Mutational analysis of a nanobody designed against the archaeal addiction module toxin RelE

Target, RelE: MSWSVELTERAFRDLGSLDPVVGRRVVAKLEEAAGNPSRFFARLVGSDEFRMRVGDYRVLAILAHEMKVIVVARIEHRSRVYARR

Starting nanobody, numbered sequentially along the chain: EVQLLESGGGLVQAGDSLRLSCAASGRIDEDYVLGWFRQAPGKEREFVAAIIAGTSIRYYADSVKGRFTISRDNAKNTVYLQMNSLKPEDTAIYYCAANWPYNGRGPDEPEAYDYWGQGTQVTVSS

The two are predicted to dock like this:
Amino acid sequence: MSWSVELTERAFRDLGSLDPVVGRRVVAKLEEAAGNPSRFFARLVGSDEFRMRVGDYRVLAILAHEMKVIVVARIEHRSRVYARR
Amino acid sequence: EVQLLESGGGLVQAGDSLRLSCAASGRIDEDYVLGWFRQAPGKEREFVAAIIAGTSIRYYADSVKGRFTISRDNAKNTVYLQMNSLKPEDTAIYYCAANWPYNGRGPDEPEAYDYWGQGTQVTVSS
């Protein structure tokens, strides 16, 4: 059963700030996840939030199982502090 | 280039429902944001709802959440705004708009939208 996807104001602003190629990948993956959220989102330890990876970014959401809604809270770039490249 | 034409406005009573349509001419890519705004006399344009074209991804203003539903018919290149439980405060000219969503602006900012329709009047009497 397909879920619906809603963005918070923060998540929509995050999406709009992405490079177009990345933004399209996030949208496409959200549509795919709506068909089976548990295959794409993993619960963060100690949190009600779930995480889905899209390249160097992560999509953070609440999965409202009763209503079948993925509520996207924000889209964040993964930290690069540890990377030595 | 995209051109937008709204229809479906009219005079209704409080508590009634009304469905607005926005027909788009030209190509709307799957990642365009399609939105509805409204403007009451003497006020600034106010965001109502948005949908990312070709998807089920939506965003609603708090004032209409639970009462209004935005949807799209991909085959007809048309966006709908289903307005239920209408209130006199919903009286306004309703505008359809379209933009490129990866432009650094939020969906509630009129400046984020490149294309606008001419509007359709909705009047809700008490």
């Amino acid at each position: 059963m397909s879920w619906s996807v809603e963005l918070t104001e923060r998540a929509f602003r995050d999406l709009g700030s992405l490079d177009p190629v990345v933004g399209r990948r996030v949208v496409a993956k959200l549509e795919e996840a709506a068909g089976n959220p548990s295959r794409f989102f993993a619960r963060l330890v100690g949190s009600d939030e779930f995480r889905m990876r899209v390249g160097d970014y992560r999509v953070l959401a609440i999965l409202a199982h009763e209503m079948k809604v993925i509520v996207v809270a924000r889209i964040e770039h993964r930290s690069r502090v540890y990377a030595r490249r | 280039e995209v051109q937008l034409l709204e229809s479906g406005g009219g005079l209704v009573q409080a508590g009634d429902s009304l469905r607005l349509s926005c027909a788009a001419s030209g190509r709307i890519d799957e990642d365009y944001v399609l939105g509805w705004f409204r403007q009451a006399p003497g006020k600034e344009r106010e965001f109502v709802a948005a949908i990312i074209a070709g998807t089920s991804i939506r965003y609603y203003a708090d004032s209409v959440k639970g009462r209004f539903t935005i949807s799209r018919d991909n085959a007809k290149n048309t966006v709908y705004l289903q307005m239920n439980s209408l209130k006199p405060e919903d009286t306004a000219i309703y505008y359809c708009a379209a933009n490129w969503p990866y432009n650094g602006r939020g969906p509630d900012e009129p400046e984020a939208y490149d294309y606008w329709g001419q509007g359709t009047q909705v009047t809700v009497s008490s």

All structures and effects described here were predicted computationally, and none was tested in the laboratory.

Variant 1. R58K+R105A outperformed the starting design in silico and became the current lead. In CDR2, K58 kept the backbone hydrogen bonds that arginine had made with V5 and L7 of a target strand. Position 105 in CDR3 had no stable target contact before or after. The contacts did not explain the gain, and neither mutation could be credited alone.

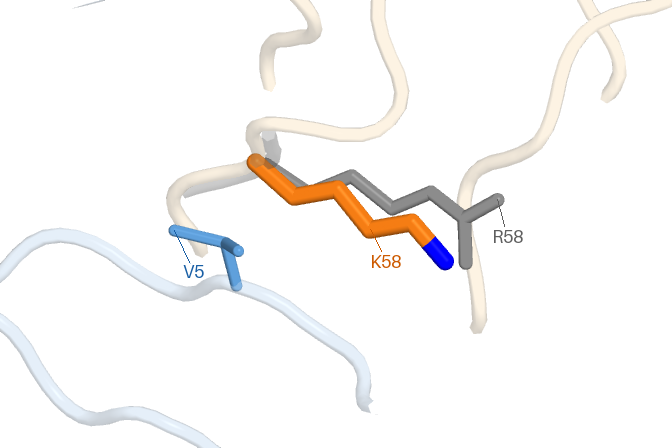
R58K beside target V5, with the old side chain in gray, the new one in orange and target residues in blue. In every panel, a dashed line is a polar contact in that particular model; the text follows the consensus of the predictions, so the two can differ.

Variant 2. T55N+K58W was predicted to be strongly deleterious and was discarded. In the current lead, these CDR2 residues lay against target E31 and paired with the target strand, respectively. The variant could not be placed reliably on RelE. A bulky tryptophan may have disturbed the strand pairing, but the asparagine could also have been responsible.

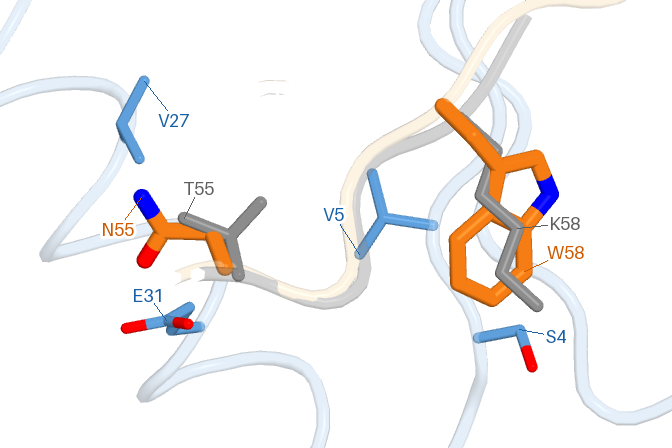
T55N+K58W with target S4, V5, V27 and E31.

Variant 3. S56F underperformed the current lead by a wide margin in silico and was not kept. The backbone of this CDR2 serine had hydrogen-bonded to target E31, whereas the mutant gave no dependable binding mode. A large, nonpolar ring was probably ill suited to a loop position so near a carboxylate.

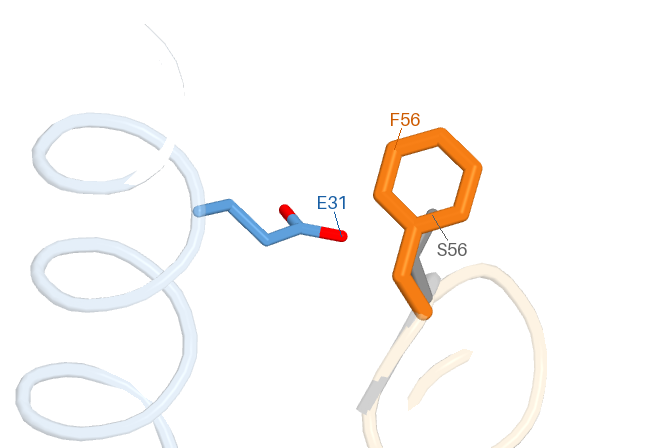
S56F and target E31.

Variant 4. G54R+S56A was computed to be highly unfavorable and was dropped. Nanobody G54 had only grazed target E31, next to the hydrogen bond from S56. Although arginine could in principle pair with that glutamate, no reliable complex emerged. The loop may have needed glycine's flexibility, serine's hydroxyl or both.

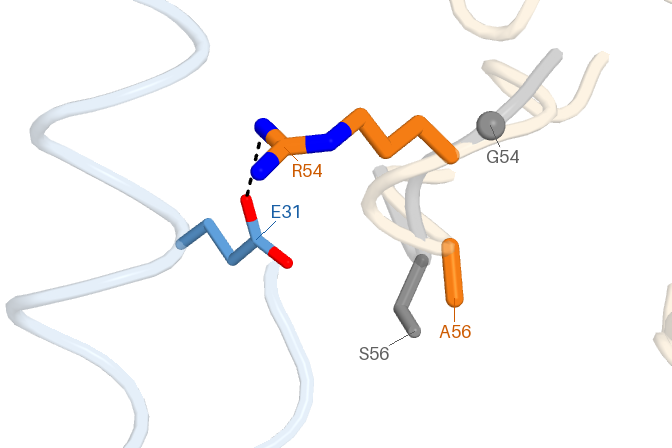
G54R+S56A near target E31.

Variant 5. D31N was predicted to be harmful and was not retained. This CDR1 aspartate had packed against target R24 and formed a salt bridge with it, but with asparagine the binding geometry became uncertain. Because the two side chains are nearly the same size, loss of the negative charge was the likely cause.

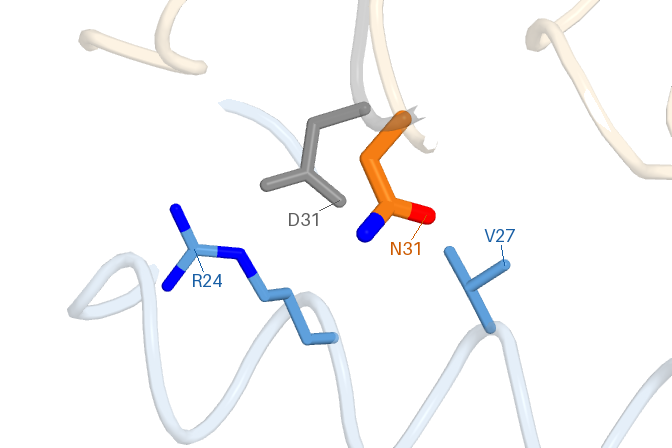
D31N with target R24 and V27.

Variant 6. D108Y fell far short of the current lead in silico and was rejected. The CDR3 aspartate had sat close to target E9, so removing its charge might have relieved repulsion. Instead, the variant had no well-defined position on the target, suggesting that an aromatic ring was hard to accommodate here.

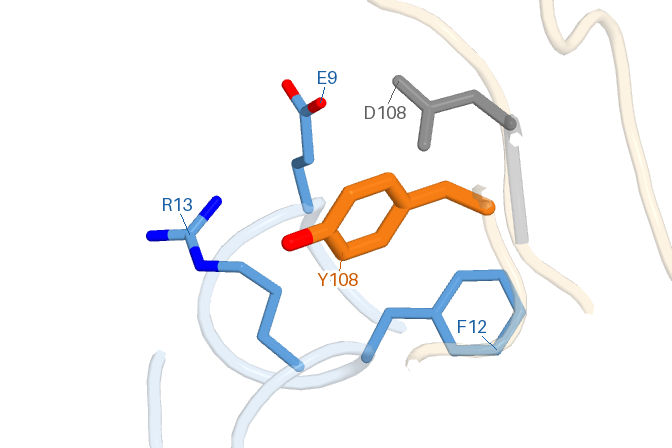
D108Y alongside target E9, F12 and R13.

Variant 7. N99R was predicted to be strongly beneficial and became the current lead. The CDR3 asparagine had made no lasting contact with RelE, whereas arginine packed against F12 on a target helix. Its greater reach plausibly explained the gain, since arginine can meet an aromatic ring with its aliphatic stem or its flat, cationic tip.

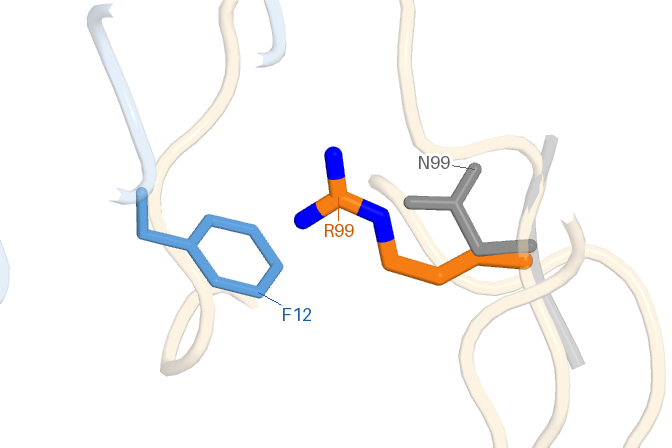
N99R and target F12.

Variant 8. P101L greatly outperformed the current lead in silico and replaced it. The CDR3 proline had only brushed target G16, while leucine packed on target L15, and neighboring Y102 gained contact with target G16. Nanobody D31 stopped packing on target R24 but kept the salt bridge. Better coverage of a hydrophobic patch probably drove the improvement, perhaps aided by a less constrained backbone.

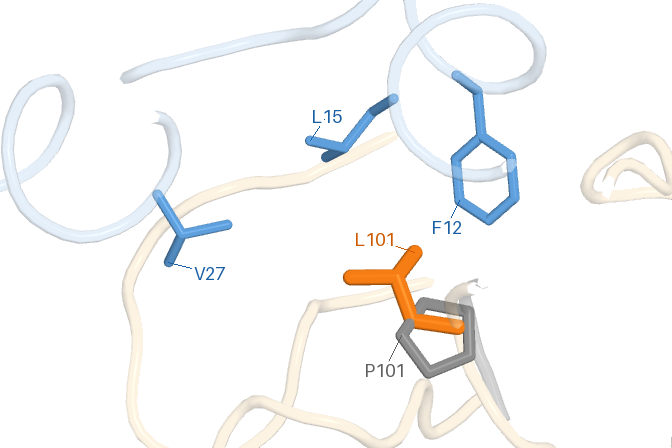
P101L with target F12, L15 and V27.

Variant 9. Y59S+G106K was predicted to be neutral and was not adopted. In CDR2, tyrosine's packing on target T8 and E9 gave way to a serine that hydrogen-bonded to the target L7 backbone and touched target F12. In CDR3, glycine had scarcely reached target F12 and R13, whereas lysine lay against target E9 and R13 and formed a salt bridge with E9. Nanobody P107 also gained contact with target E9. However, nanobody R99 left target F12, and nanobody E109 lost its salt bridge to target R13, so gains and losses apparently canceled.

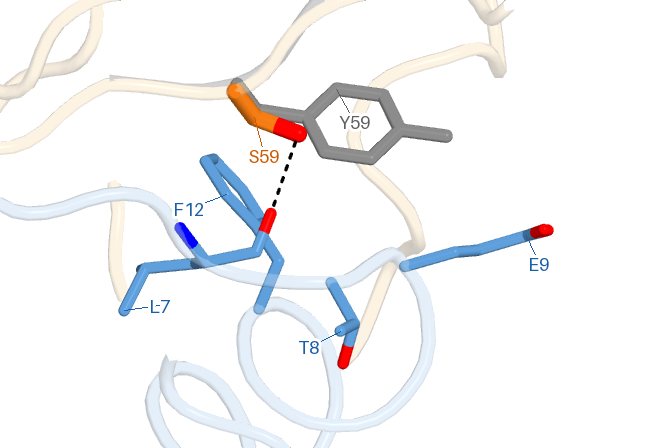
Y59S with target L7, T8, E9 and F12.

Variant 10. Y102T was computed to be very unfavorable, and the current lead stood. The CDR3 tyrosine had packed on target L15, G16, P20 and G23 and hydrogen-bonded to the backbone of G23 and R24. Threonine reached only target L18 and P20, and nanobody N103 lost its backbone hydrogen bonding to target G16. New packing by nanobody E30 and I52 on target V27, and by Y59 on target F12, did not compensate. Glycines leave a target's backbone exposed, which probably suited a flat ring tipped with a hydroxyl.

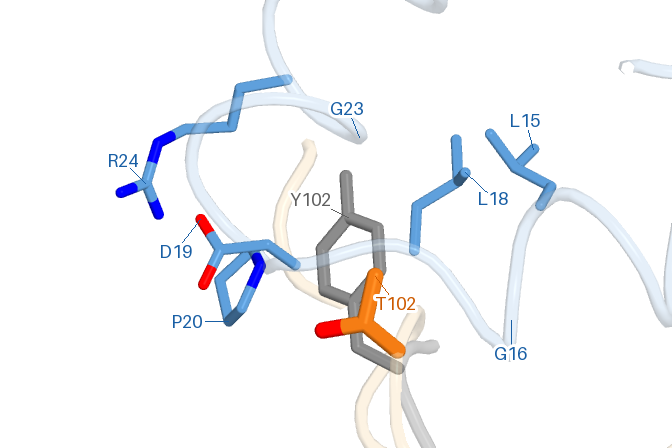
Y102T among target L15, G16, L18, D19, P20, G23 and R24.

Variant 11. I52V+G104L performed on a par with the current lead in silico and was not carried forward. In CDR2, isoleucine had skimmed target L7, L15 and V27, while valine skimmed only V27. In CDR3, L104 exchanged glycine's backbone pairing with target G16 for a backbone hydrogen bond to target R13 and packing on S17. Nanobody S56 added a hydrogen bond to target E31, but Y102 ceased to pack on target L15 and G16. The interface appeared rearranged without net benefit.

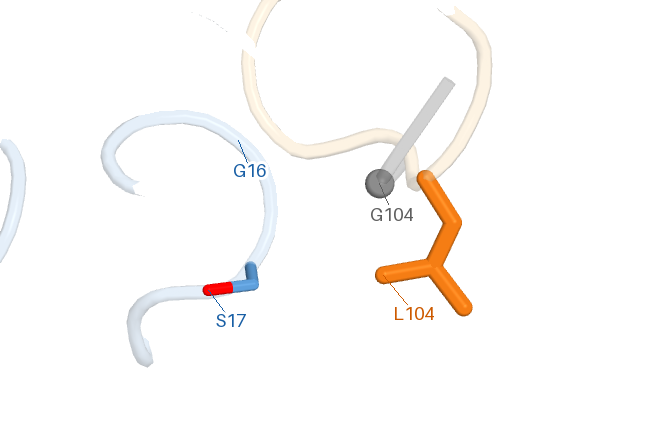
G104L with target G16 and S17.

Variant 12. K58R was predicted to be harmless but offered no advantage, so lysine stayed. The restored arginine made the same backbone hydrogen bonds with target V5 and L7, as expected for a main-chain interaction. This hinted that R105A had contributed to the gain in variant 1, although the nanobody had since changed elsewhere.

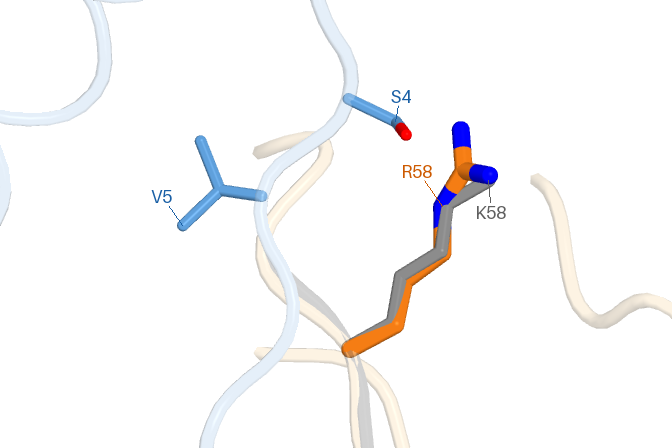
K58R beside target S4 and V5.

Variant 13. D108S was computed to make little difference and was set aside. Serine removed the like-charge pairing with target E9 and made no persistent contact of its own. The repulsion therefore seemed to cost little, and the penalty for D108Y more likely arose from bulk than from loss of the acid.

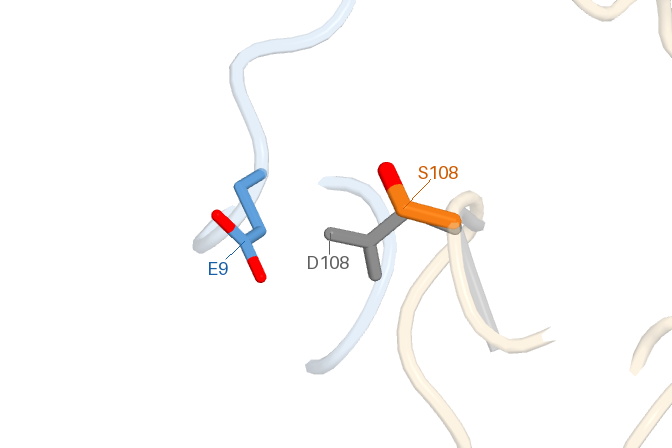
D108S and target E9.

Variant 14. T55S+K58R matched the current lead in silico without displacing it. Serine rested on target E31 as threonine had, the strand pairing at position 58 persisted, and nanobody D31 regained packing on target R24. Since K58R alone had been neutral, the threonine methyl group appeared dispensable.

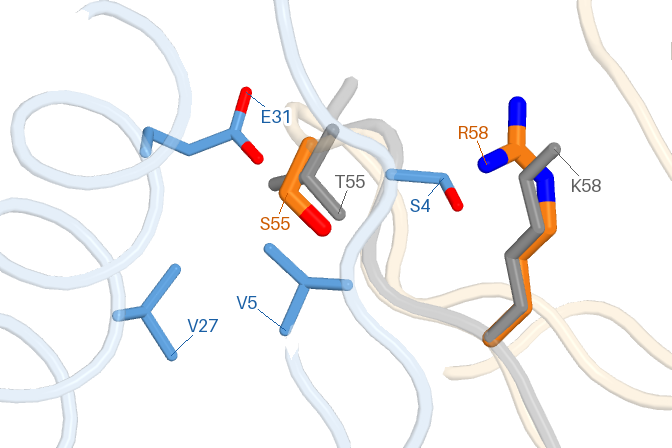
T55S+K58R with target S4, V5, V27 and E31.

Variant 15. D31E was predicted to be neutral, and aspartate was retained. The longer CDR1 side chain preserved the salt bridge with target R24 and also packed against it. Together with D31N, this suggested that charge mattered more than length at this position.

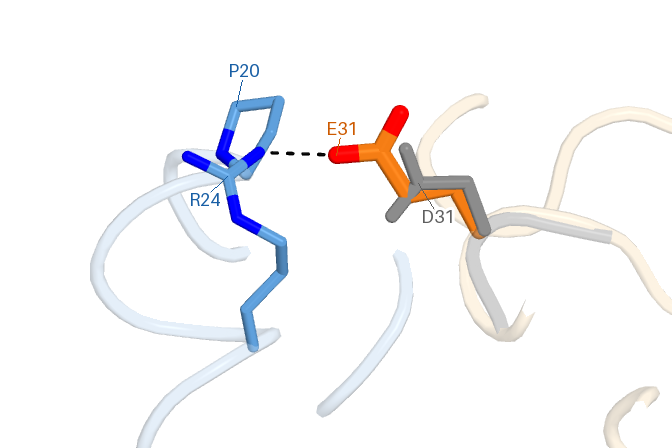
D31E near target P20 and R24.

Variant 16. I57V neither outperformed nor underperformed the current lead appreciably in silico and was not kept. The CDR2 isoleucine had spanned target V5, L7, V27 and L30, where strand meets helix, while the shorter valine reached only V5 and L7. Nanobody S56 gained a hydrogen bond to target E31, and Y102 lost packing on target L15. The hydrophobic site thus seemed to tolerate partial filling.

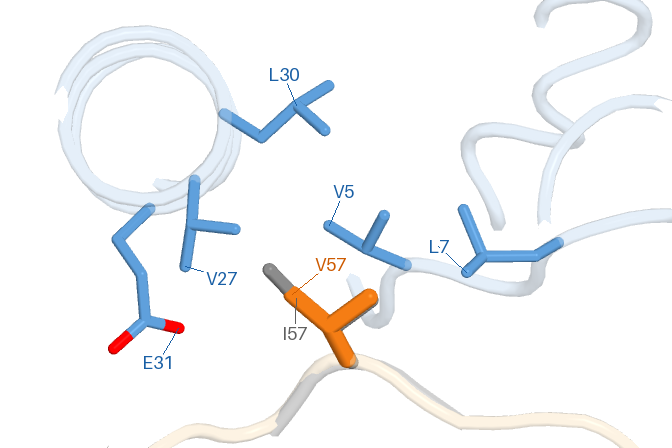
I57V among target V5, L7, V27, L30 and E31.

Variant 17. E30V+I57L was computed to have essentially no effect and was not adopted. Position 30 in CDR1 made no consistent target contact as either residue. Compared with isoleucine, L57 kept target V5, V27 and L30 but traded L7 for E31. Again, nanobody S56 added a hydrogen bond to target E31 and Y102 moved off target L15. Aliphatic character appeared more important at position 57 than exact shape.

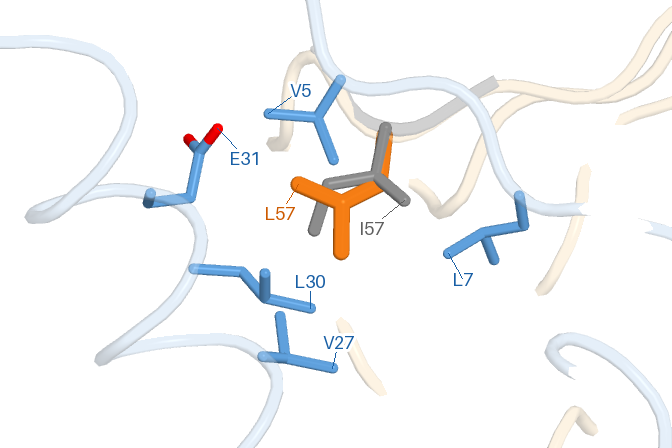
I57L among target V5, L7, V27, L30 and E31.

The best design overall was variant 8, carrying R58K+N99R+P101L+R105A. It far outperformed the starting nanobody in silico, and its interface was predicted with confidence.

Final sequence: EVQLLESGGGLVQAGDSLRLSCAASGRIDEDYVLGWFRQAPGKEREFVAAIIAGTSIKYYADSVKGRFTISRDNAKNTVYLQMNSLKPEDTAIYYCAARWLYNGAGPDEPEAYDYWGQGTQVTVSS

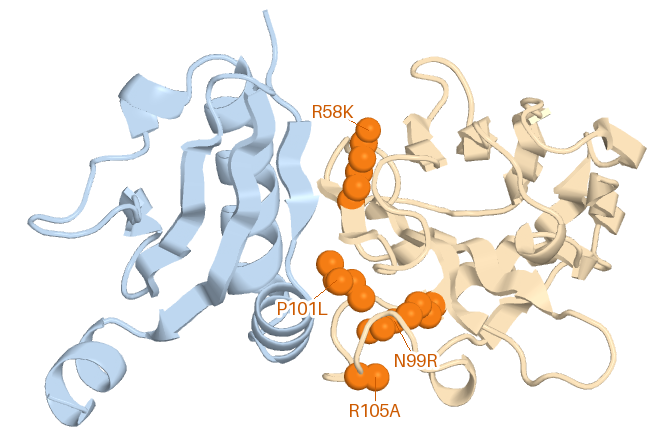
The final complex, with RelE in pale blue, the nanobody in pale orange and side chains that differ from the start as orange spheres.

The predictions favored a binder that covered RelE's exposed hydrophobic residues while hydrogen-bonding to its backbone. The large gains came in CDR3, from a long arginine at 99 against target F12 and a leucine at 101 against target L15. Tyrosine was strongly preferred over threonine at 102, where it lay across target G16, P20 and G23, with nanobody N103 and G104 bonding to the G16 backbone. CDR2 paired with the target strand through lysine or arginine at 58, placed an aliphatic side chain at 57 among target V5, L7, V27 and L30, and met target E31 with threonine or serine at 55 and serine at 56. CDR1 called for an acid of either length at 31, opposite target R24.

The predictions argued against neutralizing that acid, shrinking Y102, or introducing an aromatic ring at 56 or 108. T55N+K58W and G54R+S56A were also strongly disfavored as pairs. Removing the repulsion with target E9 brought no predicted benefit, nor did new contacts that came at the expense of existing ones.